Client: The target is NIF system FeS cluster assembly NifU C-terminal domain-containing protein, from Archaea.

Target sequence: MTSIDRQTVLDSVGPVQAILDAHDGVVNVMDTSGGVISISLEGGCTGCSSTPMTAMQIYYSLMKLDQVNDVIFVNGELPAYMRSFINEKLGIER

Starting binder: SARLYAIFNRLEASMEAMYDEIYAVLDKNGVKPSNLTPTAKRQIRRISAKHAATQMRLYKEFERVALNQ

Predicted starting complex, target first:
Amino acid sequence: MTSIDRQTVLDSVGPVQAILDAHDGVVNVMDTSGGVISISLEGGCTGCSSTPMTAMQIYYSLMKLDQVNDVIFVNGELPAYMRSFINEKLGIER
Amino acid sequence: SARLYAIFNRLEASMEAMYDEIYAVLDKNGVKPSNLTPTAKRQIRRISAKHAATQMRLYKEFERVALNQ
């Protein structure tokens, strides 16, 4: 058992999942192979302006986990400047 | 930059406060994040709306500062 499964990923972002579910949004965990978590976000509370903030929160929560090597937002929900900032804050070499 | 860390820390603190309130709703209603009752959904919407202005203001400030560096 060398990779994190989808349910463990969803459990790890529990509050974000609850917010999205309350606004009829979906966190899709598409792949977890090798600790590289592929995610797409669908729907959500109001407007596209909240989507980058949601992606930021998921990235921050998951990249703290030892089993997670990277998180990829397949639709580009996480802005590059935010990914770079969080990597620096967490001491992650990329 | 120290400015970006300061903004992010305030954003993080606001989100953590909101999460604590959401966890309380989940516990009070005996539900999981993936299977909310209509009552829990309504309560979570109220919580997120309560924090929304502060978080959006902080996120936009973070974005503005980050893109101007």

Consultant: All structures and binding outcomes here are predictions, with no affinity measurements behind them.

Client: What does p.Ala66His do to the binder?

Consultant: It is computed to be neutral. Histidine touches target Tyr81 from the second helix, as alanine does, while binder Leu67 loses that contact. The extra bulk brings no evident gain, so the start remains the working design.

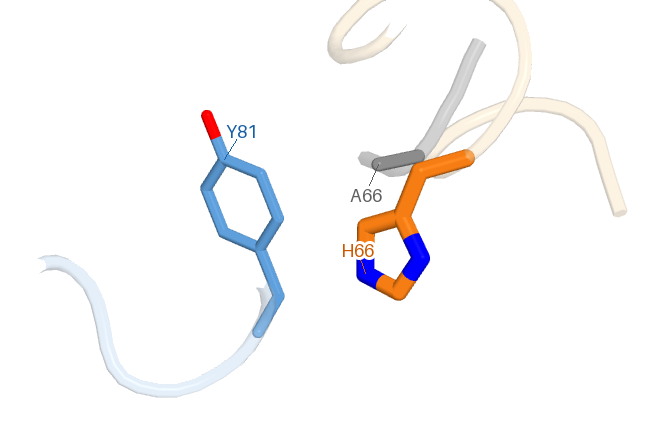
The p.Ala66His substitution beside target Tyr81, with the old side chain gray, the new one orange and the target blue. Here and below, any dashes link polar atoms that lie close in one sampled model; a bond that most other predictions lack is treated as absent in the text.

Client: And p.Met56Tyr, in the same helix?

Consultant: No real change is computed. Methionine rests against target Ser49, whereas tyrosine only grazes Ser49 and Met53. Binder Tyr19 also loses its hydrogen bond to target Gln57, at no apparent cost.

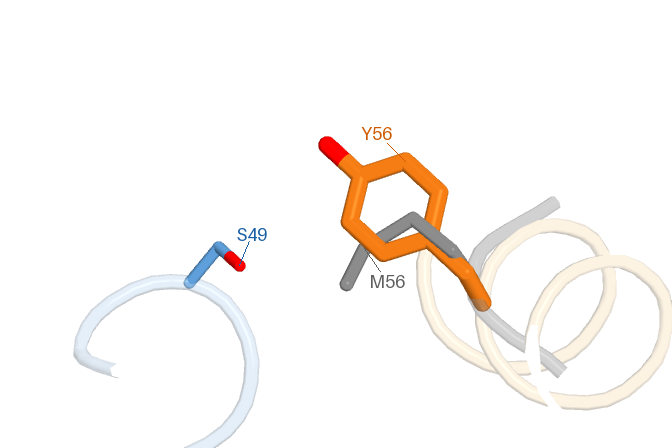
The p.Met56Tyr substitution with target Ser49.

Client: What about p.Phe8Tyr with p.Pro33Lys?

Consultant: The pair is computed to be neutral. In the first helix, Tyr8 keeps target Met56, Phe85 and Lys89, trading Tyr60 for Met82 and Ile86. Binder Glu12 also lets go of Tyr60. In the loop, proline lies against target Gly14, Gln17 and Ala18, but lysine merely brushes Ala18. Gains and losses may cancel, and neither substitution is kept.

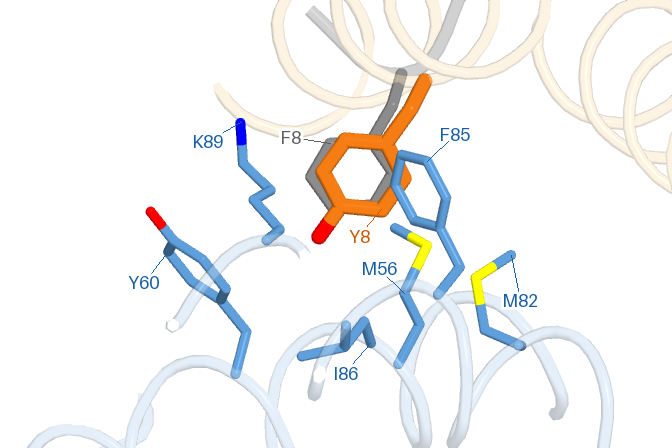
The p.Phe8Tyr substitution among target Met56, Tyr60, Met82, Phe85, Ile86 and Lys89.

Client: How does p.Leu4Trp fare?

Consultant: Its computed effect is negligible. Near the start of the first helix, either side chain leans on target Phe85. The larger ring finds no new partner, so leucine seems sufficient.

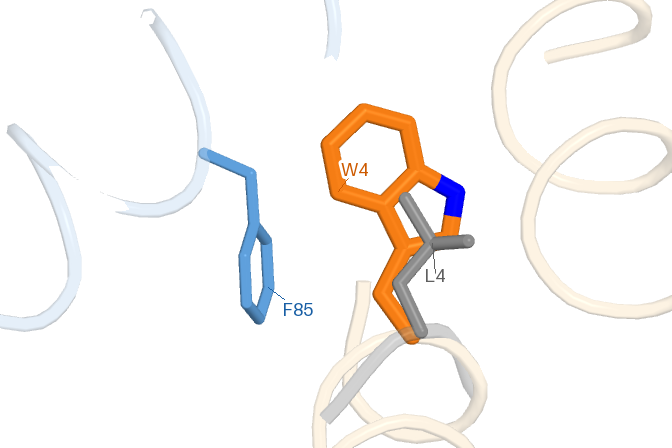
The p.Leu4Trp substitution beside target Phe85.

Client: What happens with p.Tyr19Leu and p.Arg45Met?

Consultant: That design is computed to be unfavorable and is set aside. In the first helix, Leu19 keeps target Pro15 but loses tyrosine's packing and hydrogen bond with Gln57. In the second, Met45 keeps target His23 but loses Ala22, including arginine's hydrogen bond to its backbone. Neither new side chain can donate such a bond, though either substitution could be responsible.

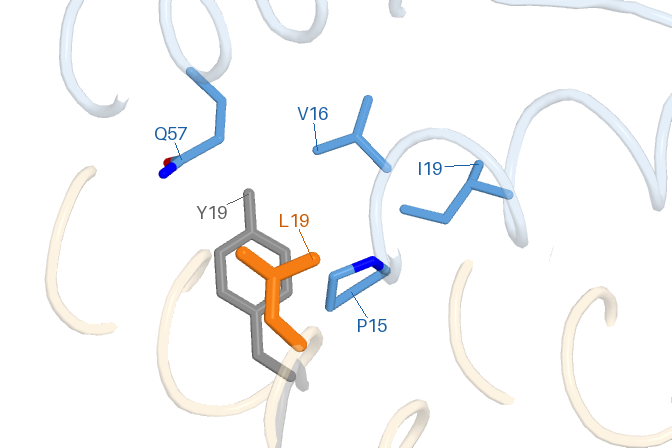
The p.Tyr19Leu substitution with target Pro15, Val16, Ile19 and Gln57.

Client: And p.Arg45Ile together with p.Phe62Trp?

Consultant: This pairing is computed to be unfavorable too. Ile45 touches target Ala22 but gives up the backbone hydrogen bond and His23. Trp62, in the second helix, retains phenylalanine's target partners, Tyr81, Met82 and Phe85. However, binder Tyr59 loses its hydrogen bond to Tyr81, and binder Glu63 its contact there. The bigger ring may crowd its neighbors, but its effect cannot be separated from losing arginine.

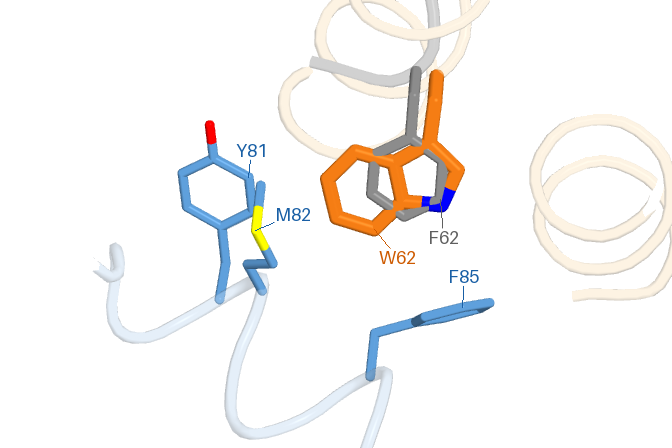
The p.Phe62Trp substitution with target Tyr81, Met82 and Phe85.

Client: What does p.Met18Glu give?

Consultant: It is computed to be favorable, and this becomes the working design. Methionine in the first helix sits against target Ile19, which glutamate hardly reaches. Elsewhere, binder Phe8 gains target Ile86 and binder Ile22 gains target Pro15, while the binder's Tyr19 hydrogen bond to target Gln57 disappears. Those gains also occur in designs that do not improve, so the contacts leave this result unexplained.

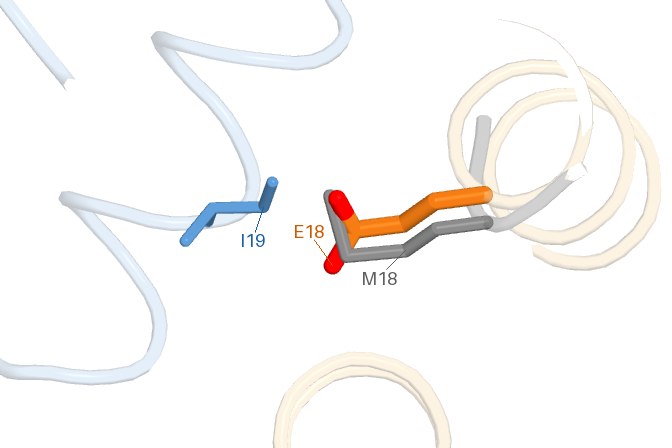
The p.Met18Glu substitution beside target Ile19.

Client: How about p.Tyr5Met plus p.Glu12Leu?

Consultant: Together they are computed to be strongly unfavorable. Both lie in the first helix. Met5 preserves tyrosine's contacts with target Phe85 and Lys89, and Leu12 still touches target Tyr60 but cannot hydrogen-bond to it as glutamate does. Binder Glu63 also loses the hydrogen bond it makes to target Tyr81 in the working design. Lost polar contacts may contribute, although the Tyr60 bond also vanishes in the neutral design containing p.Phe8Tyr.

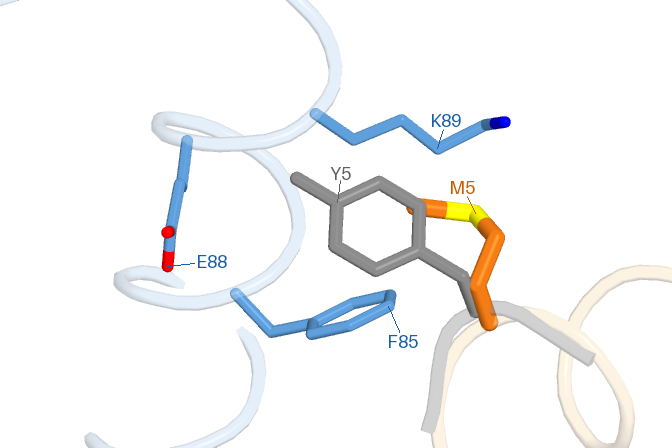
The p.Tyr5Met substitution with target Phe85, Glu88 and Lys89.

Client: What comes of p.Asn35Gln?

Consultant: The computed outcome is essentially unchanged, and asparagine stays. Both amides only skim target Asp21 from the binder's loop, so a longer reach seems to offer little.

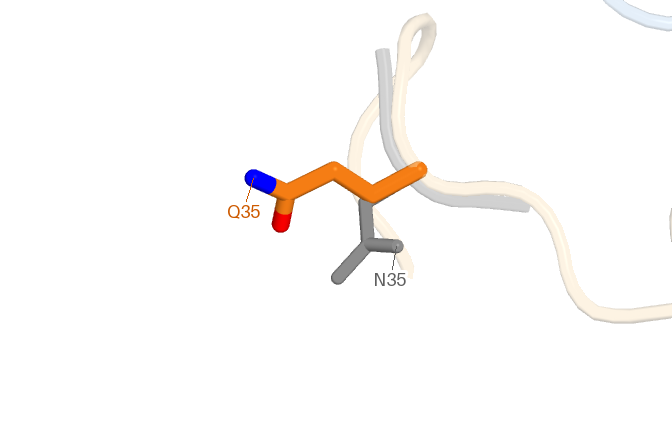
The p.Asn35Gln substitution, with no target residue near enough to be drawn.

Client: And p.Phe8Leu?

Consultant: That one is computed to be strongly unfavorable. In the working design, phenylalanine spans target Met56, Tyr60, Met82, Phe85, Ile86 and Lys89, while leucine reaches only Ile86 and Lys89. Binder Tyr5 also loses target Phe85, and the binder's Tyr59 hydrogen bond and Phe62 contact with target Tyr81 go. A new salt bridge from binder Glu12 to target Lys89 does not compensate. This largely hydrophobic patch appears to need a broad aromatic ring.

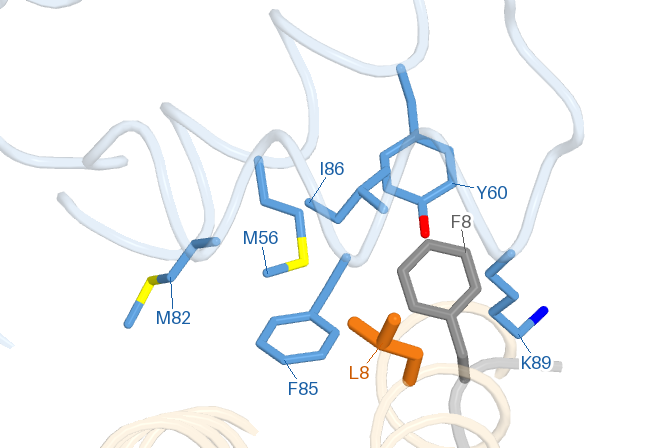
The p.Phe8Leu substitution among target Met56, Tyr60, Met82, Phe85, Ile86 and Lys89.

Client: What is the effect of p.Ile44Met?

Consultant: The change is computed to be unfavorable. From the second helix, isoleucine nestles against target Ala18, Ile19 and Ala22, whereas methionine holds only Ala18. Binder Leu36 loses Ala22 as well. A compact, branched side chain probably fits this nonpolar surface better than a flexible one.

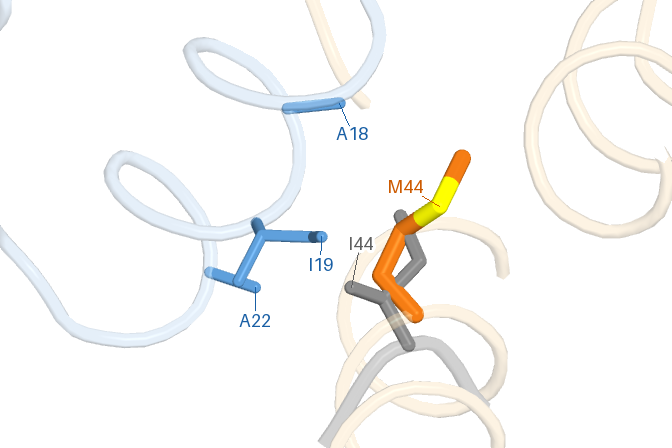
The p.Ile44Met substitution with target Ala18, Ile19 and Ala22.

Client: What about p.Ala66Phe?

Consultant: Phenylalanine there is computed to be unfavorable. Like alanine, it touches target Tyr81, but binder Leu67 loses Tyr81 and binder Leu4 loses target Phe85. Histidine also costs the Leu67 contact without a penalty, so that loss alone is an unlikely cause. The larger, more hydrophobic ring may disturb the nearby helix ends.

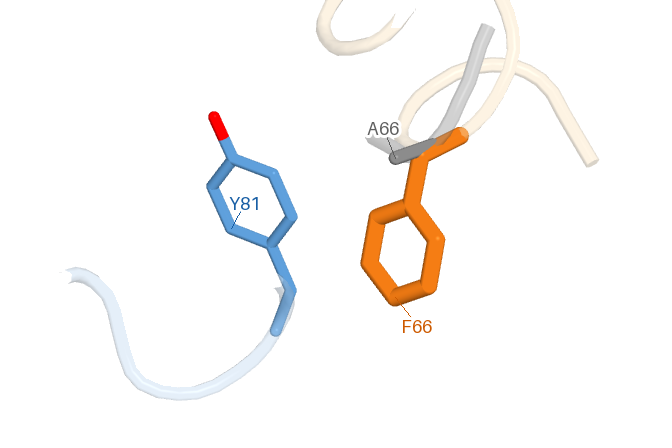
The p.Ala66Phe substitution beside target Tyr81.

Client: How do p.Ile22Val and p.Phe62Met fare together?

Consultant: The combination is computed to be unfavorable. Val22, in the first helix, keeps isoleucine's contacts with target Pro15 and Ile19. Met62 keeps target Met82 and Phe85 but loses Tyr81, and binder Tyr59 again loses its hydrogen bond there. That bond also goes with Trp62, suggesting phenylalanine has the right shape, although neither replacement appears alone.

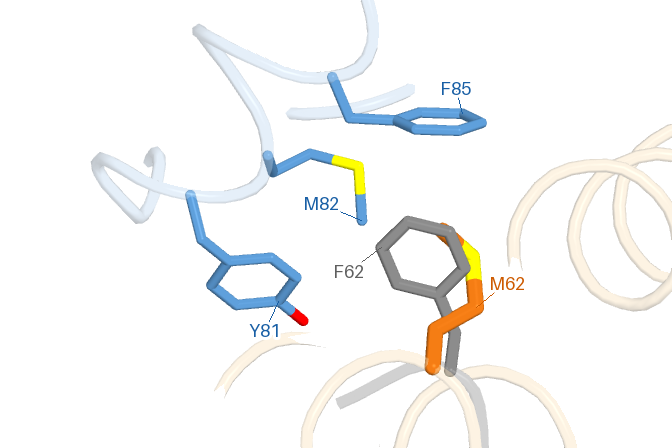
The p.Phe62Met substitution with target Tyr81, Met82 and Phe85.

Client: And p.Tyr5Met with p.Leu36Arg?

Consultant: These are computed to be unfavorable as a pair. Met5 again holds target Phe85 and Lys89. In the loop, Arg36 keeps leucine's contacts with target Ala18 and Asp21 but loses Ala22, and both it and binder Lys41 form salt bridges with Asp21. Binder Pro33 slips off target Gln17 and Ala18. The charge pairing may not repay the lost packing, or Met5, shared with another unfavorable design, may be the problem.

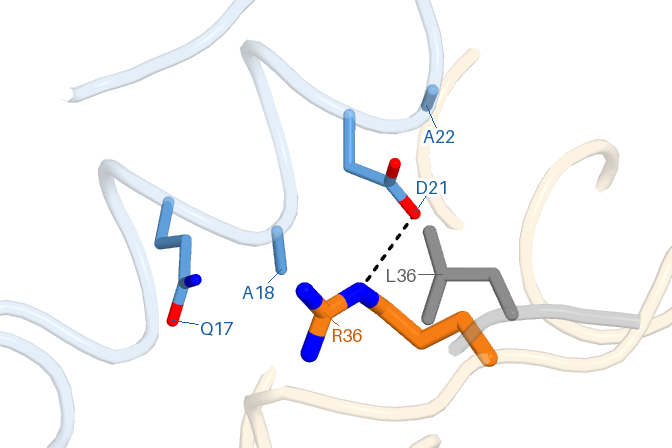
The p.Leu36Arg substitution with target Gln17, Ala18, Asp21 and Ala22.

Client: What does p.Glu63Val do?

Consultant: It is computed to be unfavorable, so glutamate stays. From the second helix, glutamate lies against target Tyr81 and hydrogen-bonds to it, while the short, nonpolar valine scarcely reaches it. Binder Tyr59 loses its hydrogen bond to Tyr81 and binder Phe62 its contact, suggesting that these residues hold the tyrosine cooperatively.

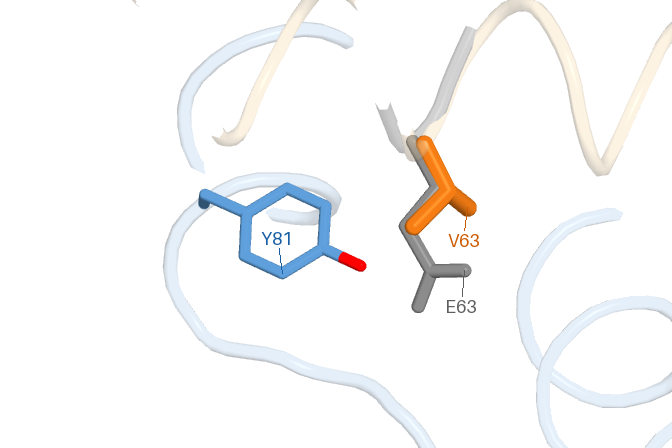
The p.Glu63Val substitution beside target Tyr81.

Client: What about p.Glu16Tyr with p.Leu26Phe?

Consultant: Both are carried forward, as the pair is computed to be favorable. Neither original residue in the first helix has a steady target contact. Now Tyr16 hydrogen-bonds to target Lys64, and Phe26 covers target Gly14 and Ala18, whose small size leaves room for a ring. Binder Tyr19 regains its hydrogen bond to target Gln57, while binder Asn9 loses its bond to target Lys89 and the loop sheds some packing. Widening the interface plausibly helps, but neither substitution can be credited alone.

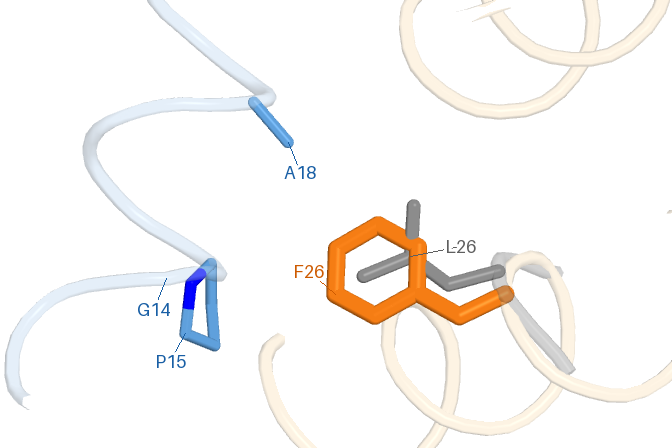
The p.Leu26Phe substitution with target Gly14, Pro15 and Ala18.

Client: Which design is best overall?

Consultant: The one combining p.Glu16Tyr, p.Met18Glu and p.Leu26Phe. It is computed to be much more favorable than the start, with a confidently predicted interface.

Final binder: SARLYAIFNRLEASMYAEYDEIYAVFDKNGVKPSNLTPTAKRQIRRISAKHAATQMRLYKEFERVALNQ

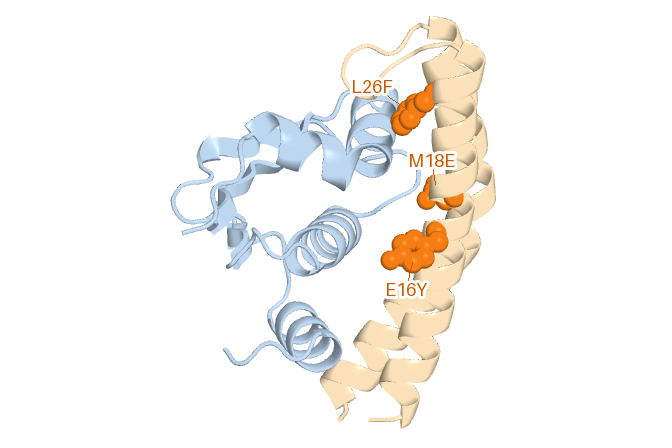
The final complex, with the target pale blue, the binder pale orange and side chains that differ from the start as orange spheres.

Client: So what does this target want from a binder?

Consultant: The predictions favor an aromatic ring at binder position 8, over the target patch around Met56 and Phe85, and a branched hydrophobic residue at 44, against target Ala18, Ile19 and Ala22. Around target Tyr81, they favor binder Phe62 with hydrogen bonds from Tyr59 and Glu63. They also favor glutamate at binder position 18, and Tyr16 with Phe26 to reach target Lys64, Gly14 and Ala18.

Binder Tyr5, Glu12, Tyr19, Leu36 and Arg45 look worth keeping, though that evidence comes only from paired substitutions. The predictions argue against leucine at 8, methionine at 44, valine at 63 and phenylalanine at 66, and show no benefit from the larger side chains tried at 4, 35 and 56.